Nanobody variants against a Bacillota phosphopantetheine attachment site

The target was a phosphopantetheine attachment site from Bacillota.

Target sequence: MEELLEILNEIDDSIDYENETALIDDQLLDSFAIITLVSELEDAFDISIEASEMMPVNFNSAKAIWAMVQRLQED

Starting nanobody, numbered sequentially along the chain: QVQLQESGGGLVQAGGSLRLSCTTSGFTFGISIESWFRQAPGEEREFVGAILSVLGITDYADSVKGRFTISRDNAKNTFYLQMNSLKTEDTAVYYCARLSNLGRRNFETVWGQGTQVTVSS

Co-folded model of the target and the binder:
């Protein structure tokens, strides 16, 4: 979780990720930020994020992103 | 291997509209951004807009917001740039591009060959 927050803040340090619930729905991250985030998560946590995981429910909050990461690590 | 082909460029009067198409051939598995750039003579290539279709996120340069719209037709493997309220300063060669995440901080960008858009006053 702490490493996830470090990655998020490296991409955009102006967002309160612990309280934000609409990262995608409110377009707080642009397309390039999101593809960078995906790449950083894959490298940091040794996972593969497939297109089927690219849903707002998985990316709208840091909590949702972390849950997705943990699920993919079990694979 | 991914290949991109633009079409729909041409001459149009100021205030007019034009729709560019970018047809994608070949496949790479991965998450990608489809985008448009433009380059006027003597200028550097300028970002116009992008779409991350898997999440429905679009981004536009400030100079084109409200006038240009990017969309994708998954059935045709084609994405579009709808240009409305065209101005003479929109005159440029327009390039489509695809940025693909290959994993592990590896990205691949593929460019089309460009299509000329000329806006006359």
């Amino acid at each position: 979780m702490e490493e996830l927050l470090e990655i998020l803040n490296e991409i955009d340090d102006s967002i309160d990720y612990e309280n934000e619930t609409a990262l995608i729905d409110d377009q707080l991250l642009d397309s390039f930020a999101i593809i960078t985030l995906v790449s950083e998560l894959e490298d940091a946590f040794d996972i593969s994020i497939e297109a089927s995981e690219m849903m707002p429910v998985n990316f709208n909050s840091a909590k949702a992103i972390w849950a997705m990461v943990q699920r993919l690590q079990e694979d | 291997q991914v290949q991109l082909q633009e079409s729909g460029g041409g001459l149009v009067q100021a205030g007019g509209s034009l729709r560019l198409s970018c047809t994608t051939s070949g496949f790479t598995f991965g998450i990608s951004i489809e985008s448009w750039f433009r380059q006027a003579p003597g200028e550097e290539r300028e970002f116009v807009g992008a779409i991350l279709s898997v999440l429905g996120i679009t981004d536009y340069a400030d100079s084109v917001k409200g006038r240009f719209t990017i969309s994708r037709d998954n059935a045709k493997n084609t994405f579009y740039l709808q240009m409305n309220s065209l101005k003479t300063e929109d005159t440029a060669v327009y390039y489509c591009a695809r940025l693909s995440n290959l994993g592990r901080r590896n990205f691949e960008t593929v460019w089309g060959q460009g299509t000329q858009v000329t806006v006359s006053s």

All structures and binding changes described here were computed predictions, not measurements.

The first variant was S32D + I57H. In CDR1, S32 grazed target I35, while I57 in CDR2 lay against target I24, D30 and I34 and made a backbone hydrogen bond to target S31. The calculation disfavored the pair, so the starting design remained the template, the best design so far. D32 had no steady contact, and H57 traded target I24 and S31 for Q27 and a hydrogen bond to the L29 backbone. Either that trade or added negative charge near an acidic target may have been costly.

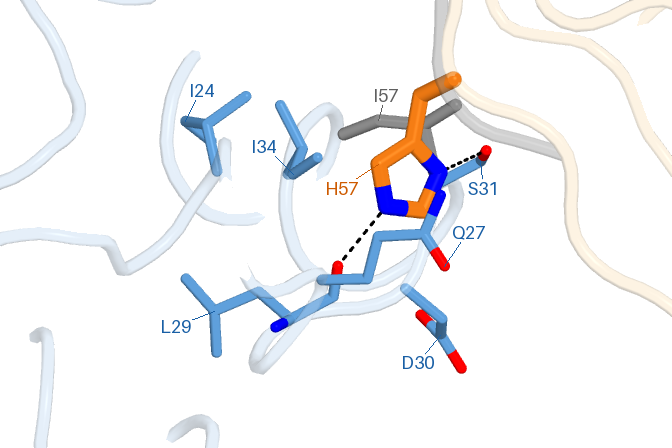
I57H is shown with target I24, Q27, L29, D30, S31 and I34, with the old side chain gray, the new one orange and the target residues blue. The close-ups each come from a single predicted structure, whose polar contacts are dashed; some don't hold up in repeat predictions, and the text doesn't count them.

S32G + L99I changed the same serine along with L99 in CDR3, which rested on target F32 and I35. Predicted binding was about the same, and the template stayed. G32 still brushed target I35, while I99 kept only target F32. A hydrophobic side chain of the same size apparently sufficed at position 99.

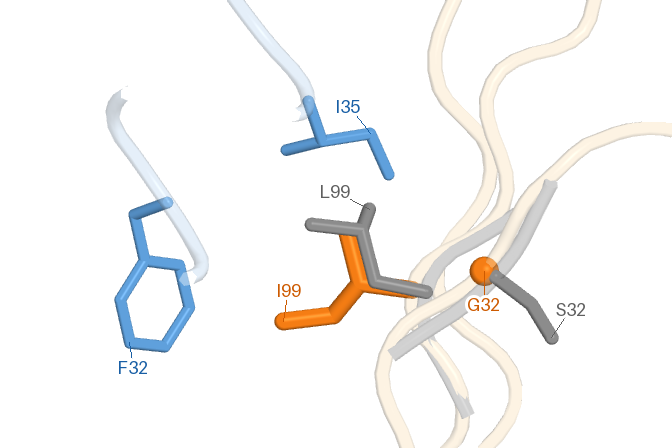
L99I and S32G are shown with target F32 and I35.

R104N + F107L altered CDR3, where R104 formed a salt bridge with target D46 and F107 covered target I35 and S39. The calculation was indifferent, and neither mutation was kept. N104 had no steady partner, and L107 touched the same residues as the phenylalanine. This suggested that neither the salt bridge nor the aromatic ring was essential.

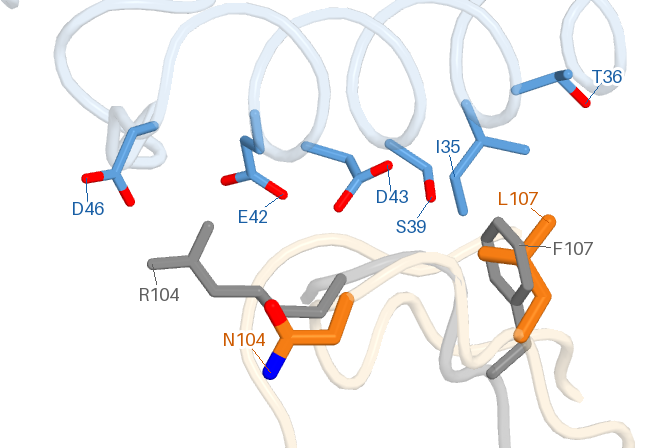
F107L and R104N appear with target I35, T36, S39, E42, D43 and D46.

R105N replaced a CDR3 arginine that formed salt bridges with target E40 and D43 and a backbone hydrogen bond with target S39. It was expected to make little difference and was not adopted. N105 kept the backbone bond and added hydrogen bonds to target S39 and D43, which may have made up for the lost charge pairs.

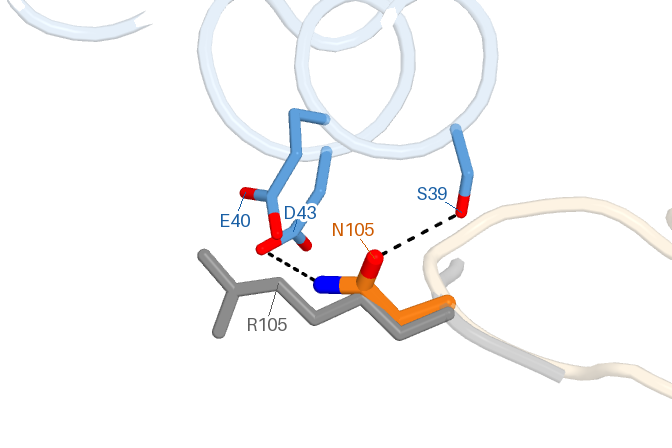
R105N is shown beside target S39, E40 and D43.

I33V shortened a CDR1 side chain that sat against target S31, F32 and I35. The calculation favored it, and this variant became the template. V33 touched the same residues, so the contacts alone did not explain the gain. Valine is branched like isoleucine but one carbon smaller, and it may have fitted a tight space with less strain.

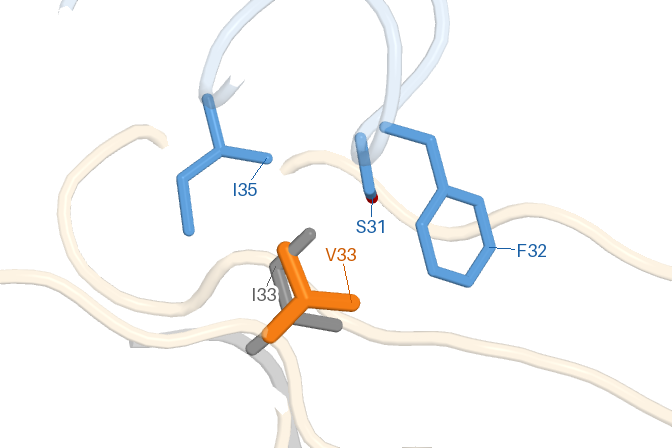
I33V is shown with target S31, F32 and I35.

Next came N101I + R104F in CDR3. N101 touched target I35 and hydrogen-bonded to target E42, while R104 paired with target D46. Predicted binding hardly moved, and the template was retained. I101 lay along target I35, V38 and S39, and F104 only skimmed target D43. Added hydrophobic contact may have balanced the loss of polar interactions.

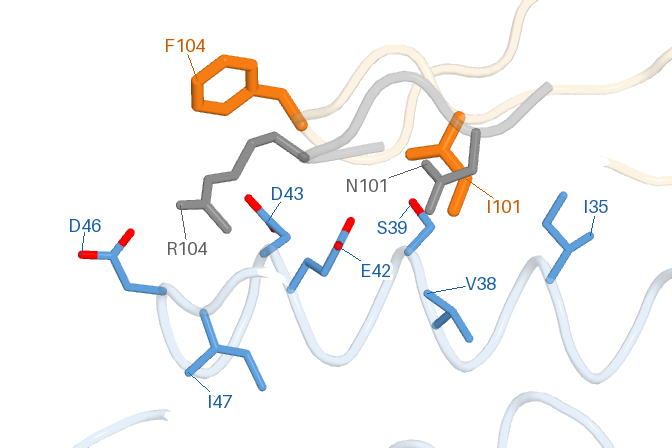
N101I and R104F appear with target I35, V38, S39, E42, D43, D46 and I47.

V54L + G103P changed V54 in CDR2, which touched target M54, and G103 in CDR3, which grazed target E42. The pair was expected to help, and both mutations entered the template. L54 reached target A51 as well as M54, whereas P103 had no steady contact. Binder I31 shifted from target A51 to I49, and binder L55 lost target I34. The longer leucine plausibly covered this hydrophobic patch better, although the variant did not separate the two mutations.

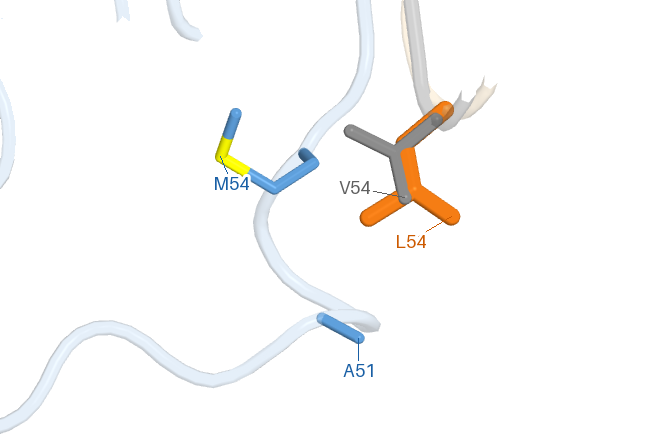
V54L is shown beside target A51 and M54.

S32D + V33I changed the serine that brushed target I35 and the valine set against target S31, F32 and I35. It was strongly disfavored and was dropped. D32 found no steady partner, and I33 kept the valine's contacts, but binder L52 and I57 lost their backbone hydrogen bonds to target S31, and binder I31 lost target I35. Undoing I33V probably contributed, and the aspartate may have further disturbed how the loops sat.

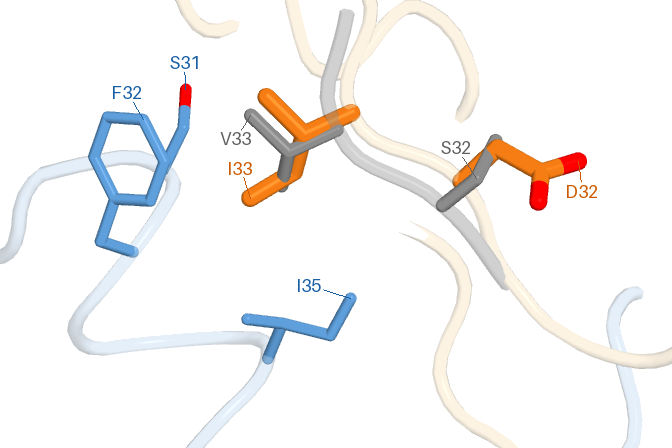
V33I and S32D appear with target S31, F32 and I35.

L54I + L99Y replaced two leucines, the first touching target A51 and M54 and the second target F32 and I35. This variant was expected to hurt considerably. Both new residues kept those partners, but binder I31 lost target I49, binder L55 and I57 gained target I34, and binder F107 gained target T36. The bulky tyrosine or the differently branched isoleucine may have shifted the interface into a poorer fit despite the added contacts.

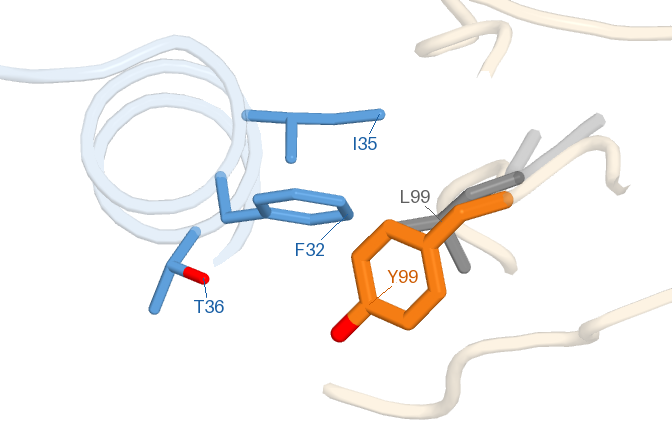
L99Y is shown with target F32, I35 and T36.

R105L removed the arginine that paired with target E40 and D43. The calculation showed no clear preference, so the template kept R105. The leucine lay against target S39, E40 and D43, and binder N101 gained a hydrogen bond to target S39. As with asparagine, other contacts seemed able to replace these salt bridges, which often contribute little when exposed to water.

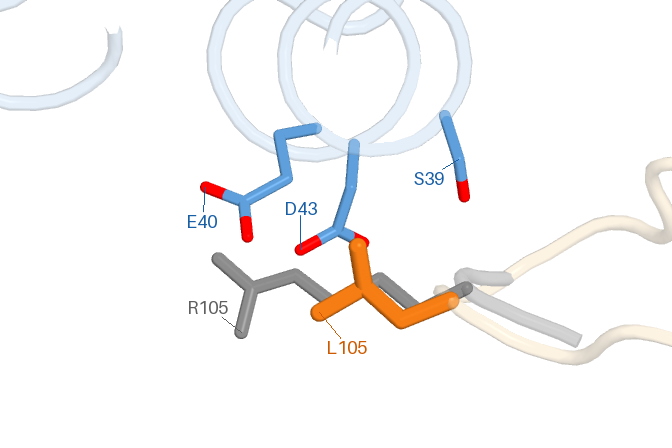
R105L is shown beside target S39, E40 and D43.

L54Y + G56S changed CDR2, where L54 met target A51 and M54 and G56 lightly touched target Q27. The calculation disfavored it by a wide margin. Y54 kept the leucine's partners, and S56 had no steady contact. Binder I31 lost target I49 and binder L99 lost target I35, although binder I57 gained target I34. Tyrosine may have been too large, or the loop may have needed a backbone shape that glycine adopts more easily.

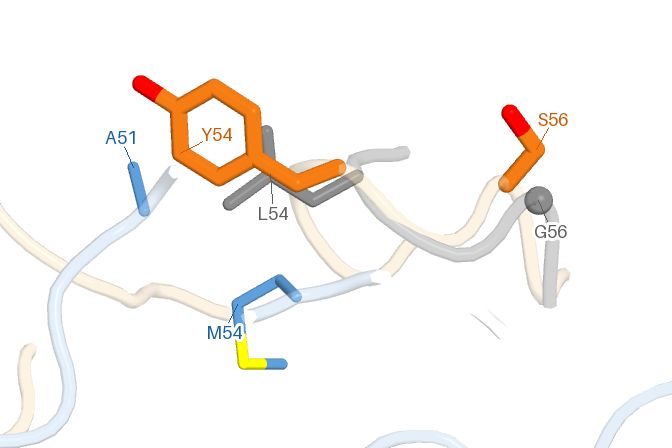
L54Y and G56S appear with target A51 and M54.

In I31Y + L52D, the original CDR1 isoleucine touched target I35, I49 and M54. The CDR2 leucine lay against target S31 and I34, with a backbone hydrogen bond to that serine. The pair was expected to hurt badly. The nanobody could not be placed reliably, so its new contacts were unknown. A large ring and a charge in place of aliphatic side chains probably suited this largely hydrophobic surface poorly.

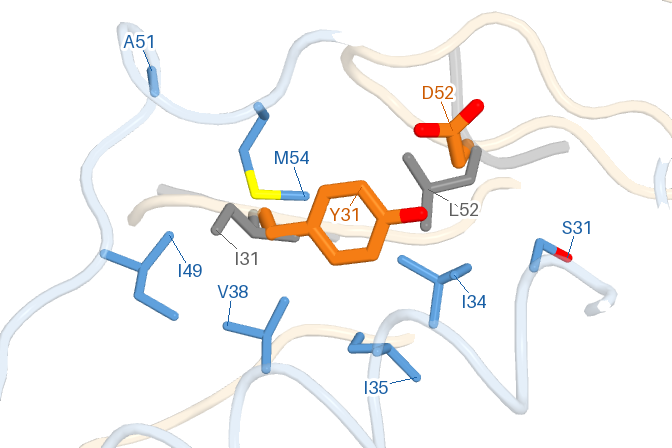
I31Y and L52D are shown with target S31, I34, I35, V38, I49, A51 and M54.

L55G + I57V trimmed two CDR2 residues. L55 spanned target I24, M54, M55 and P56, while I57 touched target I24, Q27 and D30 and made a backbone hydrogen bond to target S31. The variant was heavily disfavored, and no dependable bound arrangement emerged. Removing the whole leucine side chain likely gave up important hydrophobic contact, though a looser loop or the smaller valine could also have mattered.

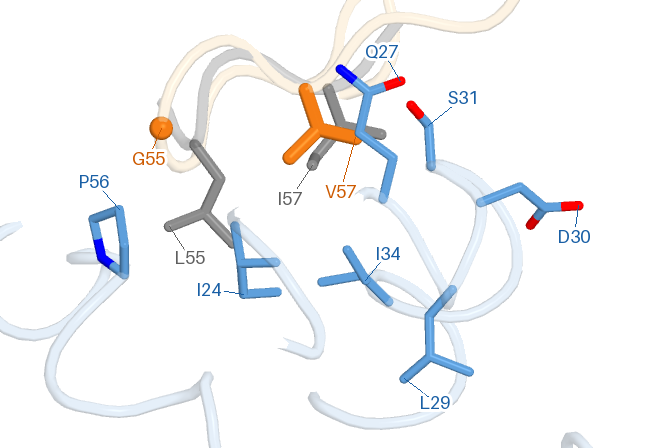
I57V and L55G appear with target I24, Q27, L29, D30, S31, I34 and P56.

V33H + L99E changed two residues that both rested on target F32 and I35, with V33 also touching target S31. Predicted binding fell sharply, and the position of the nanobody became uncertain. Burying polar or charged groups against phenylalanine and isoleucine strips away their water without offering hydrogen bonds in return, which was a likely cause.

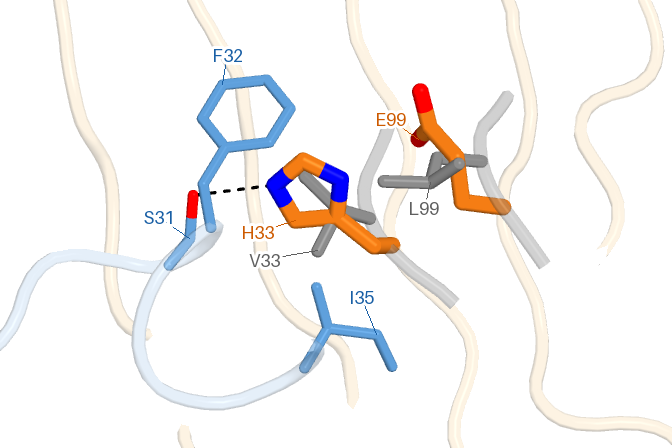
V33H and L99E are shown with target S31, F32 and I35.

I51H + T58Q involved CDR2 residues with only glancing contacts, I51 with target S31 and T58 with target Q27. The calculation disfavored the pair. Both new residues brushed target S31, Q58 still grazed target Q27, and binder I31 lost target I35. The local contacts explained little, so the cost may have come indirectly from altered support for the loops.

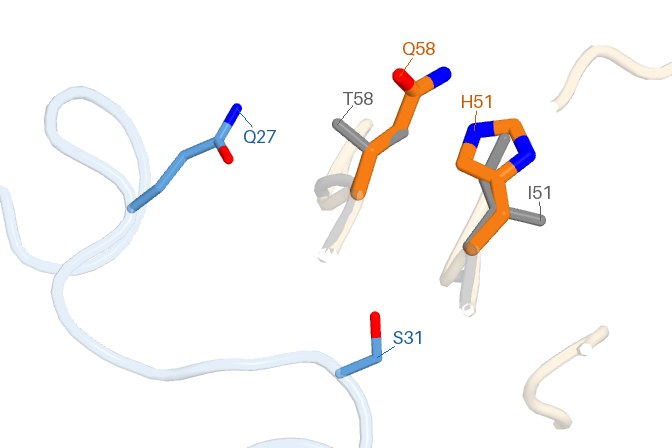
T58Q and I51H appear beside target Q27 and S31.

V33E + L55W replaced the valine facing target S31, F32 and I35 and the leucine facing target I24, M54, M55 and P56. It was expected to hurt greatly, and the template again stood. The modelled complex was too uncertain to assign contacts. Glutamate probably suited the hydrophobic site at position 33 poorly, and tryptophan may have overfilled the leucine's space.

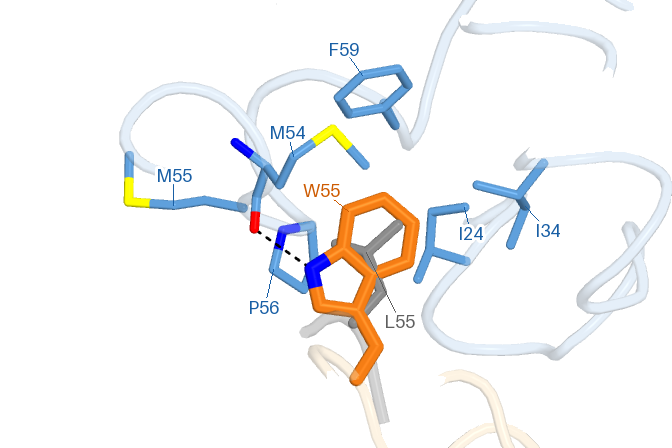
L55W is shown with target I24, I34, M54, M55, P56 and F59.

P103G + R105L changed a proline with no steady target contact and the arginine paired with target E40 and D43. The calculation favored this variant, which became the template. G103 grazed target S39 and E42, while L105 lay against target S39, E40 and D43 and made a backbone hydrogen bond to that serine. Binder N101 also bonded to target S39, and binder L55 and I57 gained target I34, with I57 leaving target I24. Because R105L alone had been neutral, restoring glycine probably mattered, perhaps by letting the leucine-bearing loop settle against the target helix.

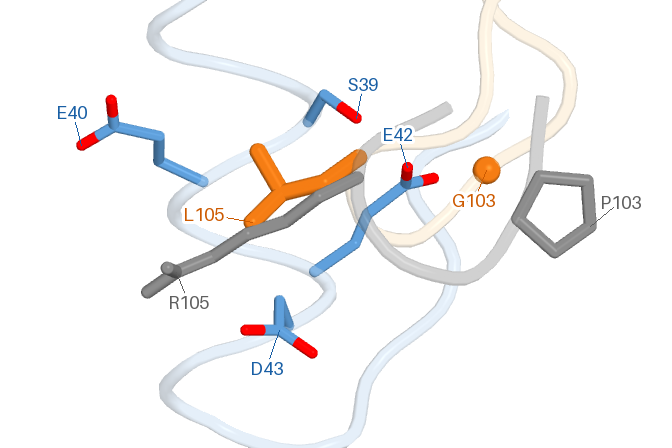
R105L and P103G appear with target S39, E40, E42 and D43.

S32A + L105R changed the serine near target I35 and the leucine lying on target S39, E40 and D43. It was expected to hurt and was not kept. A32 still brushed target I35, and R105 regained its salt bridges. However, binder N101 lost its hydrogen bond to target S39, and binder R104 lost its hold on target E42. Leucine may have seated this loop better when G103 was present, although an effect of the alanine could not be excluded.

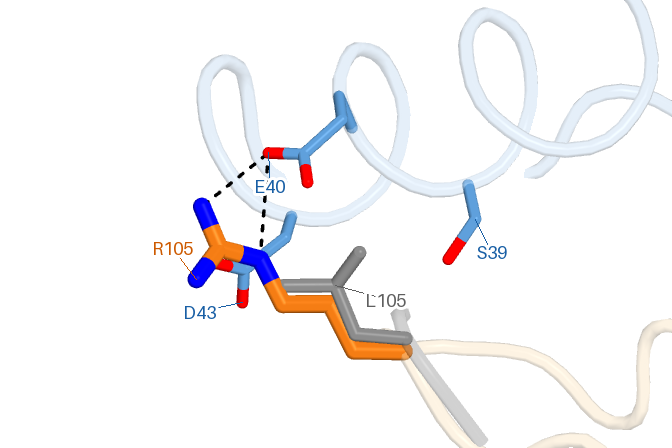
L105R is shown beside target S39, E40 and D43.

G30D + R104S changed a CDR1 glycine with no steady contact and an arginine that touched target E42, D43 and D46, forming a salt bridge with the last. The calculation strongly disfavored the pair. Binder D30 found no steady partner, while S104 kept a backbone hydrogen bond to target E42 and contact with D43 but lost D46. Binder L55 also lost target I34, and binder I57 lost target Q27. Since earlier variants had tolerated losing R104, the aspartate was a plausible cause, through charge repulsion or loop shape, but it was not tested alone.

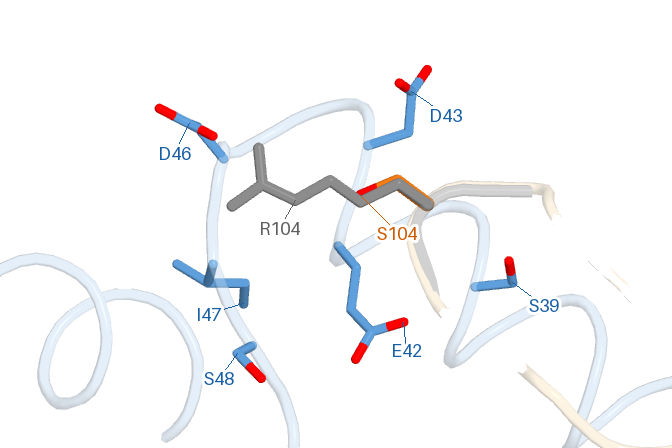
R104S appears with target S39, E42, D43, D46, I47 and S48.

The best design overall carried I33V + V54L + R105L, with position 103 back at its original glycine. The calculation favored it over the start by a large margin, and its interface was predicted with confidence.

Final sequence: QVQLQESGGGLVQAGGSLRLSCTTSGFTFGISVESWFRQAPGEEREFVGAILSLLGITDYADSVKGRFTISRDNAKNTFYLQMNSLKTEDTAVYYCARLSNLGRLNFETVWGQGTQVTVSS

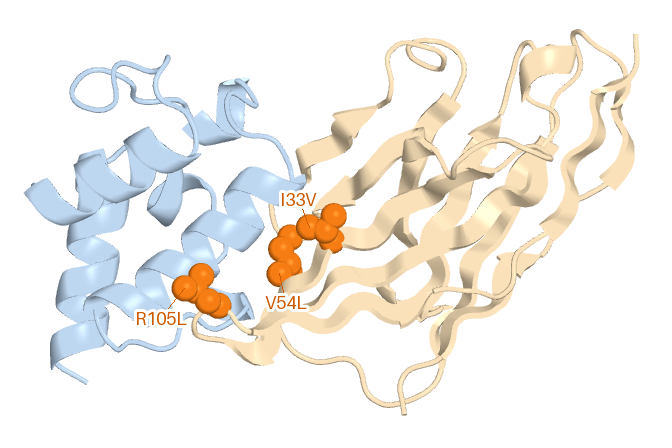
The whole final complex is shown with the target pale blue, the binder pale orange and the side chains that differ from the start as orange spheres.

Taken together, the predictions favored a closely fitted hydrophobic center. Binder V33, F47, A50, L99 and F107 covered the patch formed by target F32 and I35, with valine preferred at position 33 and a leucine-sized side chain at 99. Binder I31, L52, L54, L55 and I57 extended the aliphatic surface across target I34 and the region around target M54. Hydrogen bonds from binder L52, I57 and D59 held target S31. At the acidic edge, the preferred CDR3 combined G103 and L105 with hydrogen bonds to target S39 and E42, while individual salt bridges appeared replaceable.

The calculation disfavored variants that put polar or charged residues into the hydrophobic center, brought large aromatic rings to binder positions 31, 54, 55 or 99, removed the L55 side chain, altered binder I51 and T58, or added aspartate to CDR1. Those warnings came from paired mutations, so they applied less certainly to any single position. Overall, the predictions favored snug aliphatic side chains, a flexible CDR3 and no added negative charge facing this acidic target.